Mutating a nanobody against an importin domain from Emiliania huxleyi

The target is the importin N-terminal domain-containing protein of Emiliania huxleyi: LEQFKKSPSAATSVLTLLTADGQPPHLKQAAAVFFKNMCKRHWDAEASEVTIGEDVKQQVRDNLLSLFLVVPESIQAQLSEAISIIASHDFPERWQALLPALVQQ

The starting binder is a nanobody, numbered sequentially along its chain: QVQLQESGGGLVQAGGSLRLSCAASGSTSGIIITGWYRQAPGKLRELVAAIGSGGNTEYADSVKGRFTISRDNAKNTVYLQMNSLKAEDTAVYYCNALSALGGRLETYWGQGTQVTVSS

Structure prediction before any mutation:
Amino acid sequence: LEQFKKSPSAATSVLTLLTADGQPPHLKQAAAVFFKNMCKRHWDAEASEVTIGEDVKQQVRDNLLSLFLVVPESIQAQLSEAISIIASHDFPERWQALLPALVQQ
Amino acid sequence: QVQLQESGGGLVQAGGSLRLSCAASGSTSGIIITGWYRQAPGKLRELVAAIGSGGNTEYADSVKGRFTISRDNAKNTVYLQMNSLKAEDTAVYYCNALSALGGRLETYWGQGTQVTVSS
Repeated sequence: LEQFKKSPSAATSVLTLLTADGQPPHLKQAAAVFFKNMCKRHWDAEASEVTIGEDVKQQVRDNLLSLFLVVPESIQAQLSEAISIIASHDFPERWQALLPALVQQ
Repeated sequence: QVQLQESGGGLVQAGGSLRLSCAASGSTSGIIITGWYRQAPGKLRELVAAIGSGGNTEYADSVKGRFTISRDNAKNTVYLQMNSLKAEDTAVYYCNALSALGGRLETYWGQGTQVTVSS
């Protein structure tokens, strides 16, 4: 767990778990909570000793909204908080697609 | 639920200024982006300006340097200061809020306020 928390790729591994079929619901819930907390603690590189690489951040931004649409409500609660955190740092310059995806429909 | 109330529209001469207000009420803690959109007769609704919860802003090219979006968190109100107004700024201006709260990712619209710029 400690080694996993310090890995730059931990965010993408958690998203992969959330998309996997056949995983127990409580495991997916724990992964969603871990993901949201990782974003809260480490998304801002200036505020954290452990940084999430930009390639990993881009994979998260590219996939988070579509994942949100297909997960259960309890996981949506965690992902909506993660979306809020990421948007507070990255909108608009690093997440230009956010408004078009959600408002222009 | 979030409710948005626009105010401050009206008739103004070209070159003049107006300040629009968008007051938000209800479950406002989840708002991550508030924006101003406008729609002129016969045209599609377009983004004018947006402000994120982190304070960063985005502007349409046609309004850069003339319009300024700002936020007063204590009043849950977002402002659009419109300077050097032109006839082509005539439109209904709408406030929109994007909220990410409690597993909901939803947008909310105000009723709109008319801005008319006369020559």

All structures and outcomes here are computed predictions that have not been tested in the laboratory.

The first mutant, E58K/A100G, is predicted to weaken binding greatly. In the parent sequence, binder E58 in CDR2 rests against target P92, and binder A100 in CDR3 against target S80. The mutant has no reliable placement on the target. Lysine reverses a charge, while glycine removes a methyl group and loosens the loop, so either could be responsible.

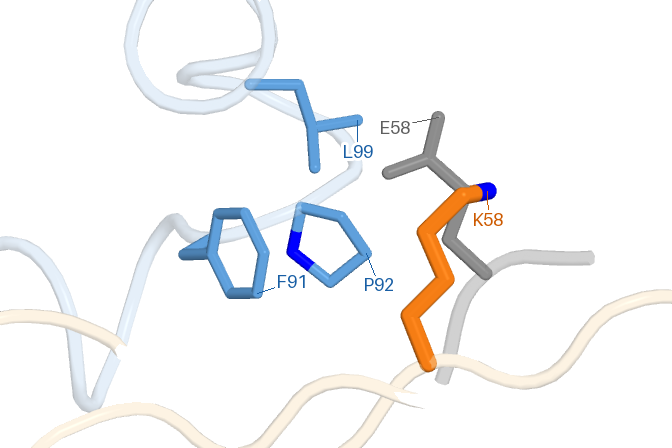
E58K near target F91, P92 and L99, with the old side chain gray, the new one orange and target residues blue. The close-ups each come from a single predicted structure, whose polar contacts are dashed; some don't hold up in repeat predictions, and the text doesn't count them.

T28I/G102E ranks better and becomes the parent sequence. Binder position 28 in CDR1 makes no consistent contact as either threonine or isoleucine. Position 102 in CDR3 only grazes target A77 and S80, before and after. These contacts do not explain the gain, and neither mutation can be credited alone.

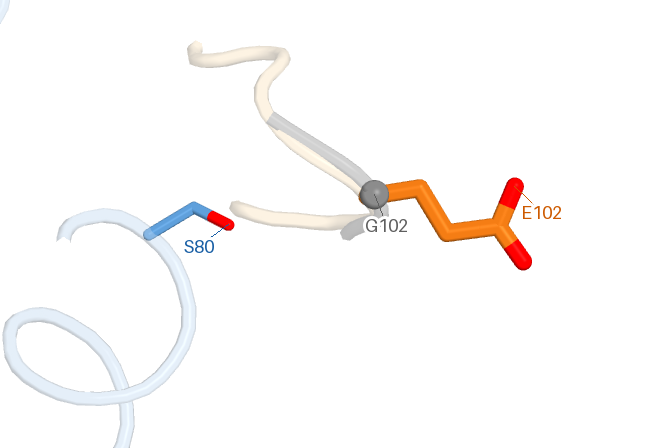
G102E beside target S80.

Predicted binding is much weaker for I32P/G54A. Binder I32 in CDR1 lies against target S84 and A87, while G54 in CDR2 brushes target S88. The mutant cannot be placed with confidence. Proline restricts the backbone and alanine adds a side chain where there was none, so either may distort a loop facing this helix.

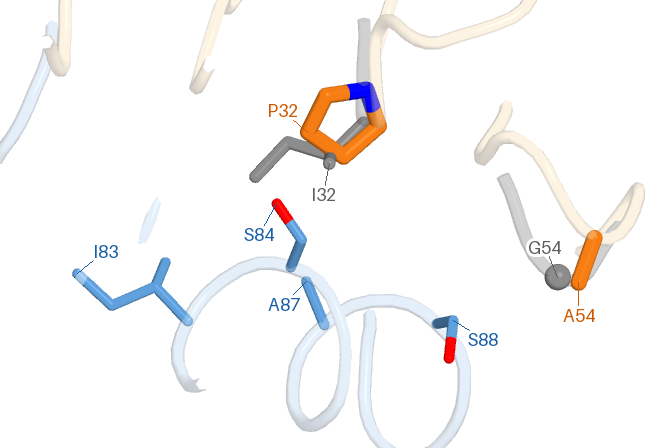
I32P and G54A with target I83, S84, A87 and S88.

A50N/T107Y is predicted to be very harmful. Binder A50 in CDR2 sits against target F91, and T107 in CDR3 lightly touches target V103. No dependable complex emerges. Asparagine puts a larger, polar group beside an aromatic ring that plausibly suits alanine better, although the bulky tyrosine could also be at fault.

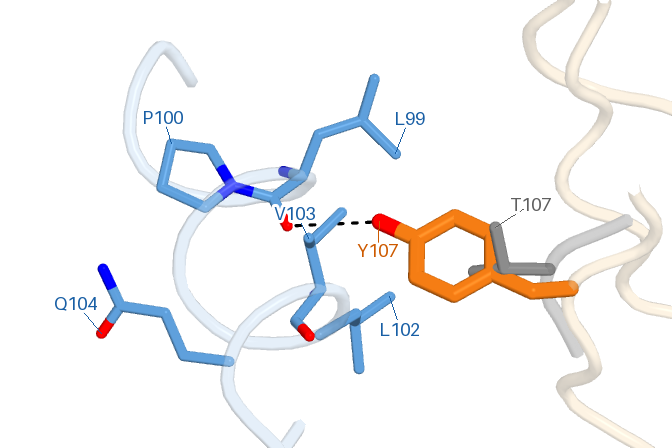
T107Y with target L99, P100, L102, V103 and Q104.

I33R/T57F ranks far worse than the parent sequence. Binder I33 in CDR1 nestles against target F91 and L98, whereas T57 in CDR2 only skims target P92. The mutant's position is uncertain. Burying arginine's charge among hydrophobic residues is a likely cost, though the phenylalanine's share is unknown.

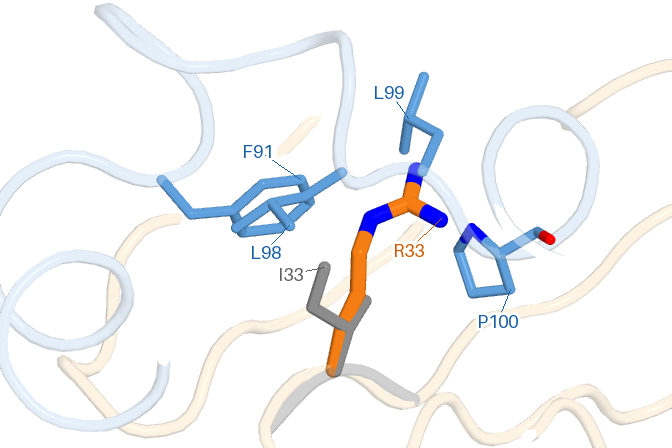
I33R laid onto the earlier design's pose, with target F91, L98, L99 and P100.

The predicted effect of E58F/T107L is strongly negative. In the current parent sequence, binder E58 both leans on target P92 and hydrogen-bonds to target Q96, while T107 is at the fringe of target V103. The mutant finds no convincing fit. A phenylalanine side chain cannot make that hydrogen bond, which may matter more than any added hydrophobic surface.

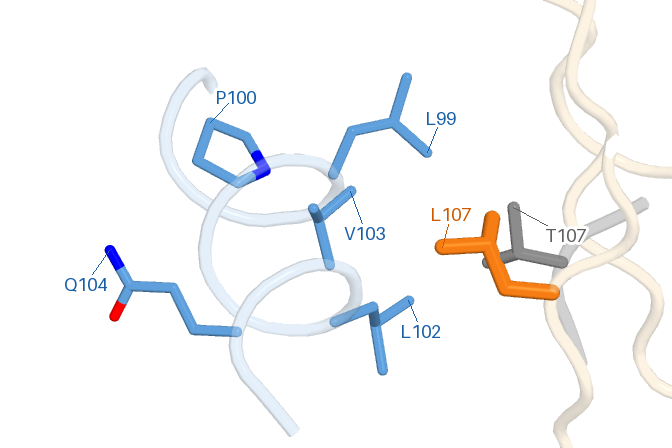
T107L with target L99, P100, L102, V103 and Q104.

E58G/T107D is also predicted to weaken binding sharply, with no trustworthy complex. Glycine removes the binder side chain that meets target P92 and Q96, and aspartate brings a charge near target V103. Lysine, phenylalanine and glycine at binder position 58 have all accompanied large losses. This suggests a preference for glutamate, although each came with a second mutation.

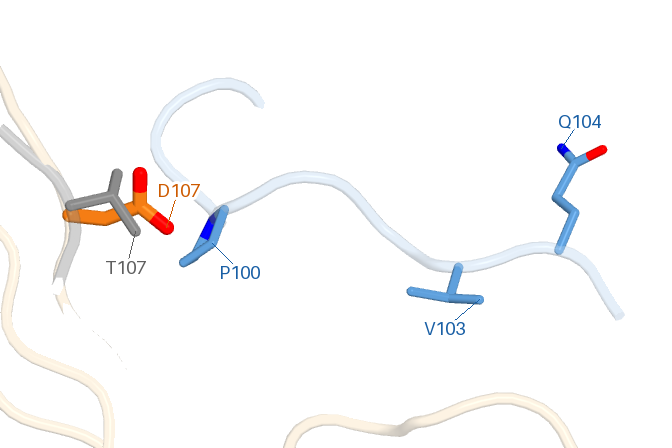
T107D with target P100, V103 and Q104.

With S53R/T57K, predicted binding is far weaker. Binder S53 and T57, both in CDR2, make only glancing contact with target S88 and P92, respectively. The mutant does not settle into a clear position. Long, positively charged side chains may be hard to accommodate here, but such light original contacts explain little.

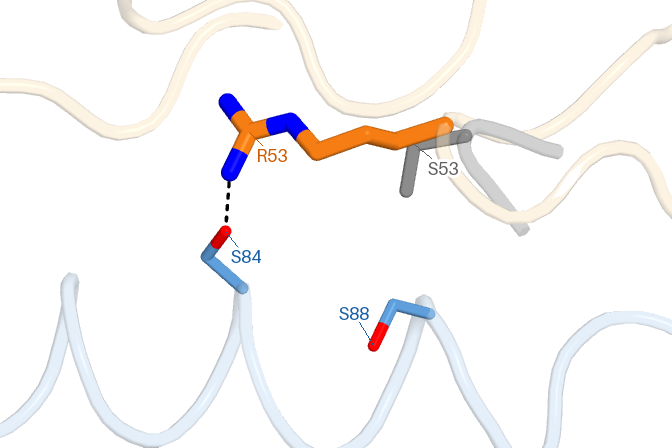
S53R with target S84 and S88.

E102G/T107L ranks much worse. It restores the starting glycine at binder position 102, beside target A77 and S80, and again puts leucine near target V103. The mutant has no reliable placement. Leucine at 107 is now common to two poor mutants, but undoing G102E could contribute as well.

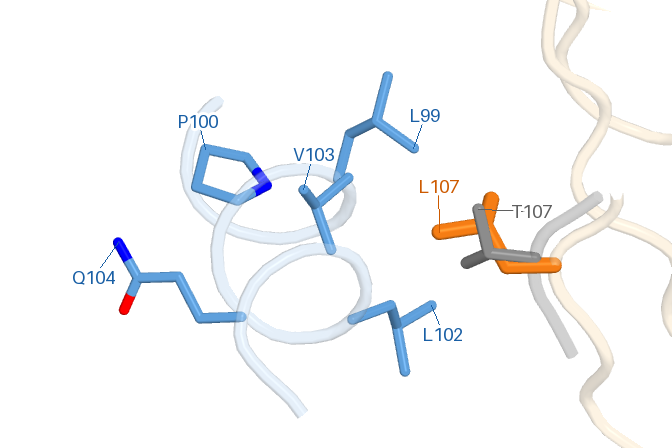
T107L among target L99, P100, L102, V103 and Q104.

G52L/G54L is predicted to harm binding severely. The binder's CDR2 glycines lie just within reach of target F91 and S88, respectively. In the mutant, L52 meets target A87 and S88, L54 meets target S84 and I85, and the nanobody shifts. Binder Y37 gains contact with target P100, binder L47 trades target L99 for P92, and binder S53 hydrogen-bonds to target S84. Meanwhile, binder I32 loses target S84 and binder A50 loses target F91. The leucines seem to need room the original arrangement lacks, and the new contacts apparently do not repay those lost.

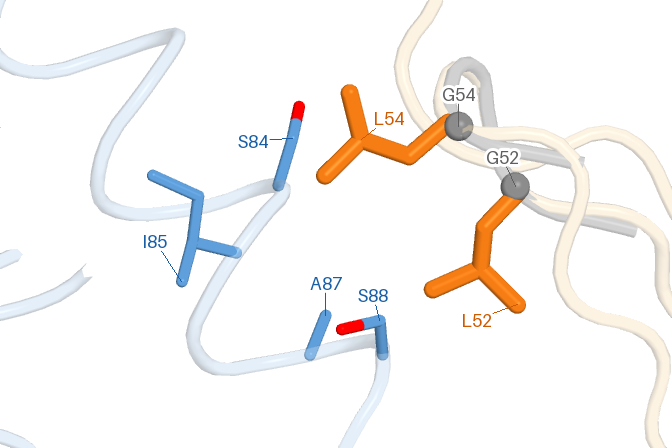
G52L and G54L, with the old binder laid onto the new pose, beside target S84, I85, A87 and S88.

For N56D/A97S, the predicted effect is heavily negative. Binder N56 in CDR2 lightly contacts target H89, F91 and P92, while A97 in CDR3 has no regular partner on the target. The complex becomes uncertain. Aspartate swaps a hydrogen-bond donor for a negative charge, and serine might disturb the base of CDR3, but the contacts establish neither cause.

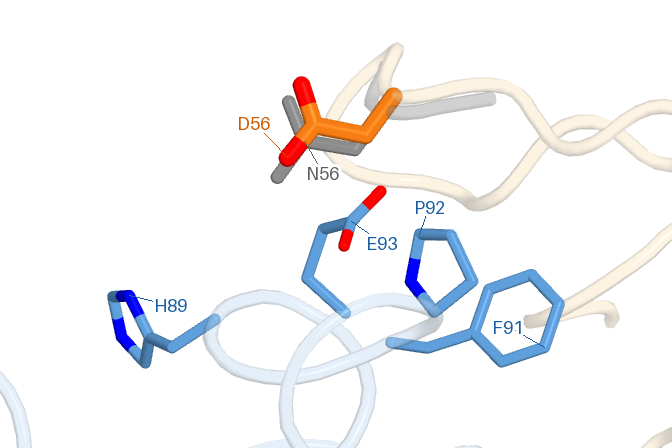
N56D with target H89, F91, P92 and E93.

I33W/E102N ranks far below the parent sequence. It replaces the binder isoleucine lying against target F91 and L98, along with the glutamate near target A77 and S80. No credible fit is found. Tryptophan is hydrophobic but much larger, so position 33 may select for size as well as chemistry. The asparagine's effect cannot be separated out.

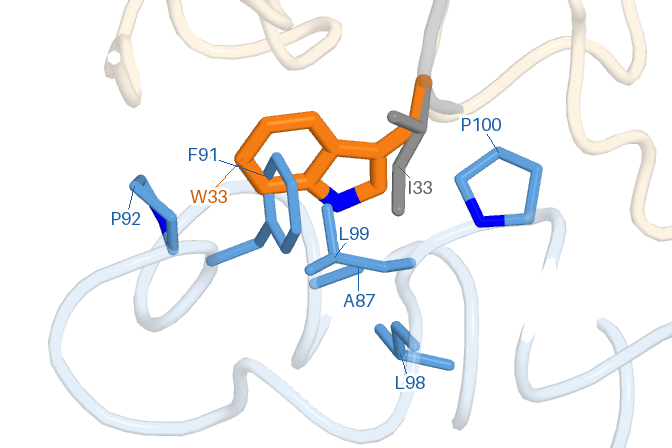
I33W laid onto the earlier design's pose, with target F91, P92, L98 and L99.

S53A/L105Y is predicted to weaken binding substantially. Binder S53 hardly reaches target S88, but L105 in CDR3 fits against the hydrophobic target residues F68 and I83. The mutant cannot be confidently positioned. Tyrosine's rigid ring and hydroxyl may suit that surface poorly, making it a likelier culprit than the alanine.

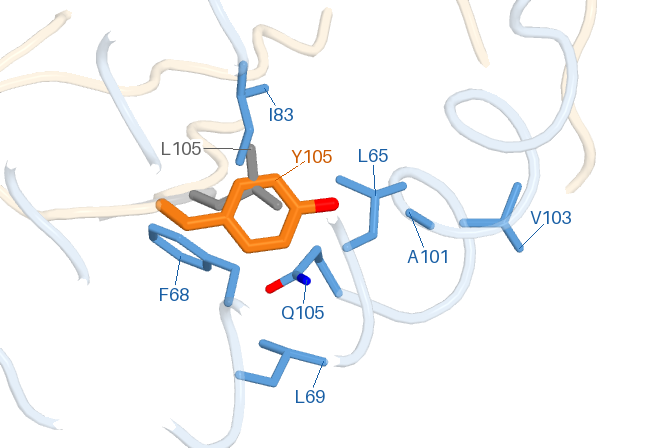
L105Y with target L65, F68, L69 and I83.

L98F/T107N is predicted to strengthen binding, and both mutations enter the parent sequence. Binder L98 in CDR3 only brushes the target's own L98, whereas the new F98 lies against target L99, L102 and V103. Binder position 107 loses its faint contact with target V103. The aromatic ring plausibly covers this hydrophobic helix face more fully, although no mutant separates its contribution from the asparagine's.

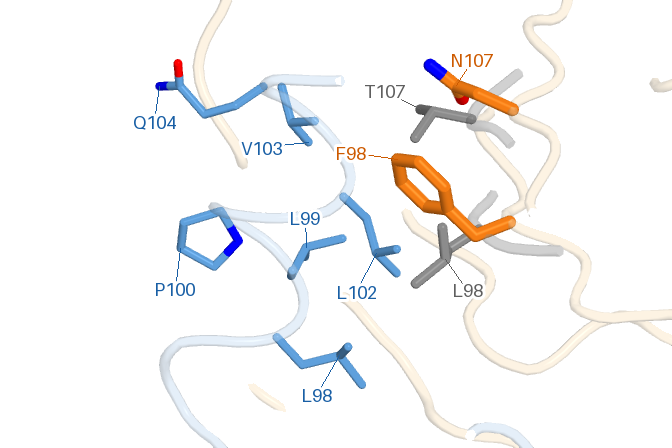
L98F and T107N with target L98, L99, L102 and V103.

Against this parent sequence, G103S/L105Q ranks far worse. The backbone of binder G103 in CDR3 hydrogen-bonds to target S80, and L105 covers target F68 and I83. The mutant yields no dependable complex. Serine may disfavor a backbone shape that glycine allows, while glutamine brings a polar amide to a hydrophobic surface.

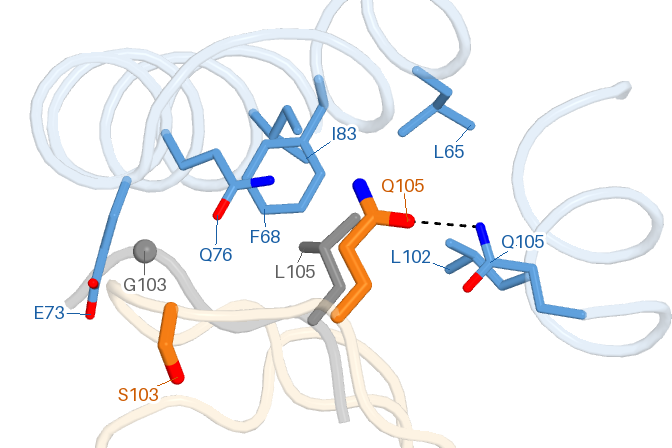
L105Q and G103S with target L65, F68, Q76 and I83.

I33D/L105V is predicted to be highly harmful. Binder I33 now contacts target F91, L98 and L99, and binder L105 still meets target F68 and I83. The mutant's placement is unresolved. Aspartate puts a charge into one hydrophobic patch, and the shorter valine may underfill the other. Every replacement tried at either position has accompanied a large loss, suggesting that both need a closely matched aliphatic side chain.

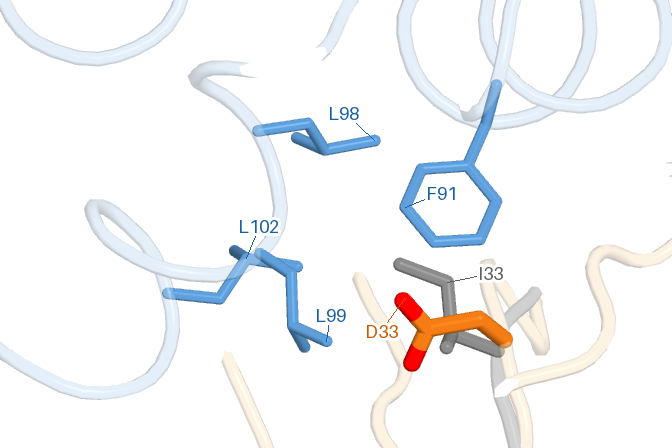
I33D laid onto the earlier design's pose, with target F91, L98, L99 and L102.

The best design overall carries T28I/L98F/G102E/T107N and ranks far better than the start, with a confidently predicted interface: QVQLQESGGGLVQAGGSLRLSCAASGSISGIIITGWYRQAPGKLRELVAAIGSGGNTEYADSVKGRFTISRDNAKNTVYLQMNSLKAEDTAVYYCNAFSALEGRLENYWGQGTQVTVSS

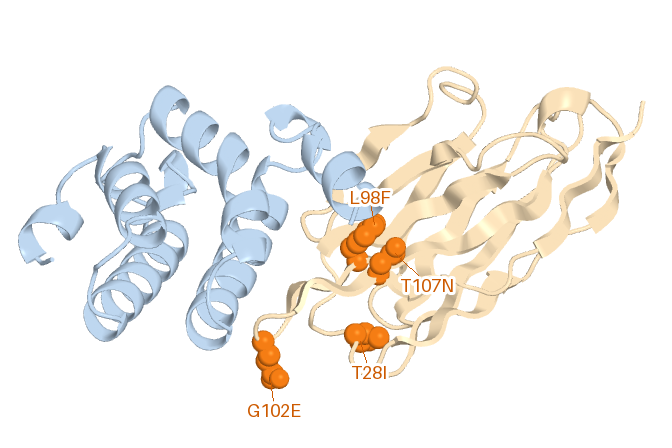
The final complex, with the target pale blue, the binder pale orange and side chains that differ from the start as orange spheres.

The predictions favor a binder that covers this target's hydrophobic surfaces with side chains of the right size. Binder I33 supplies a medium aliphatic group for target F91, L98 and L99, supported by the small A50 against target F91 and the framework residue L47 against target L99. Binder F98 offers an aromatic ring to target L99, L102 and V103, while binder L105 supplies a leucine for target F68 and I83. Around these, binder I32 meets target S84 and A87, binder E58 rests on target P92, and the backbone of binder G103 hydrogen-bonds to target S80.

The predictions also favor keeping CDR2 small at positions 52 to 54 and retaining glutamate at 58. They argue against charge or extra bulk at binder position 33, against polar, larger or shorter residues at 105, and against proline at 32. At 107, asparagine is accommodated, while tyrosine, leucine and aspartate appear only in poor mutants. Because every mutant pairs two mutations, these preferences for individual positions remain inferences.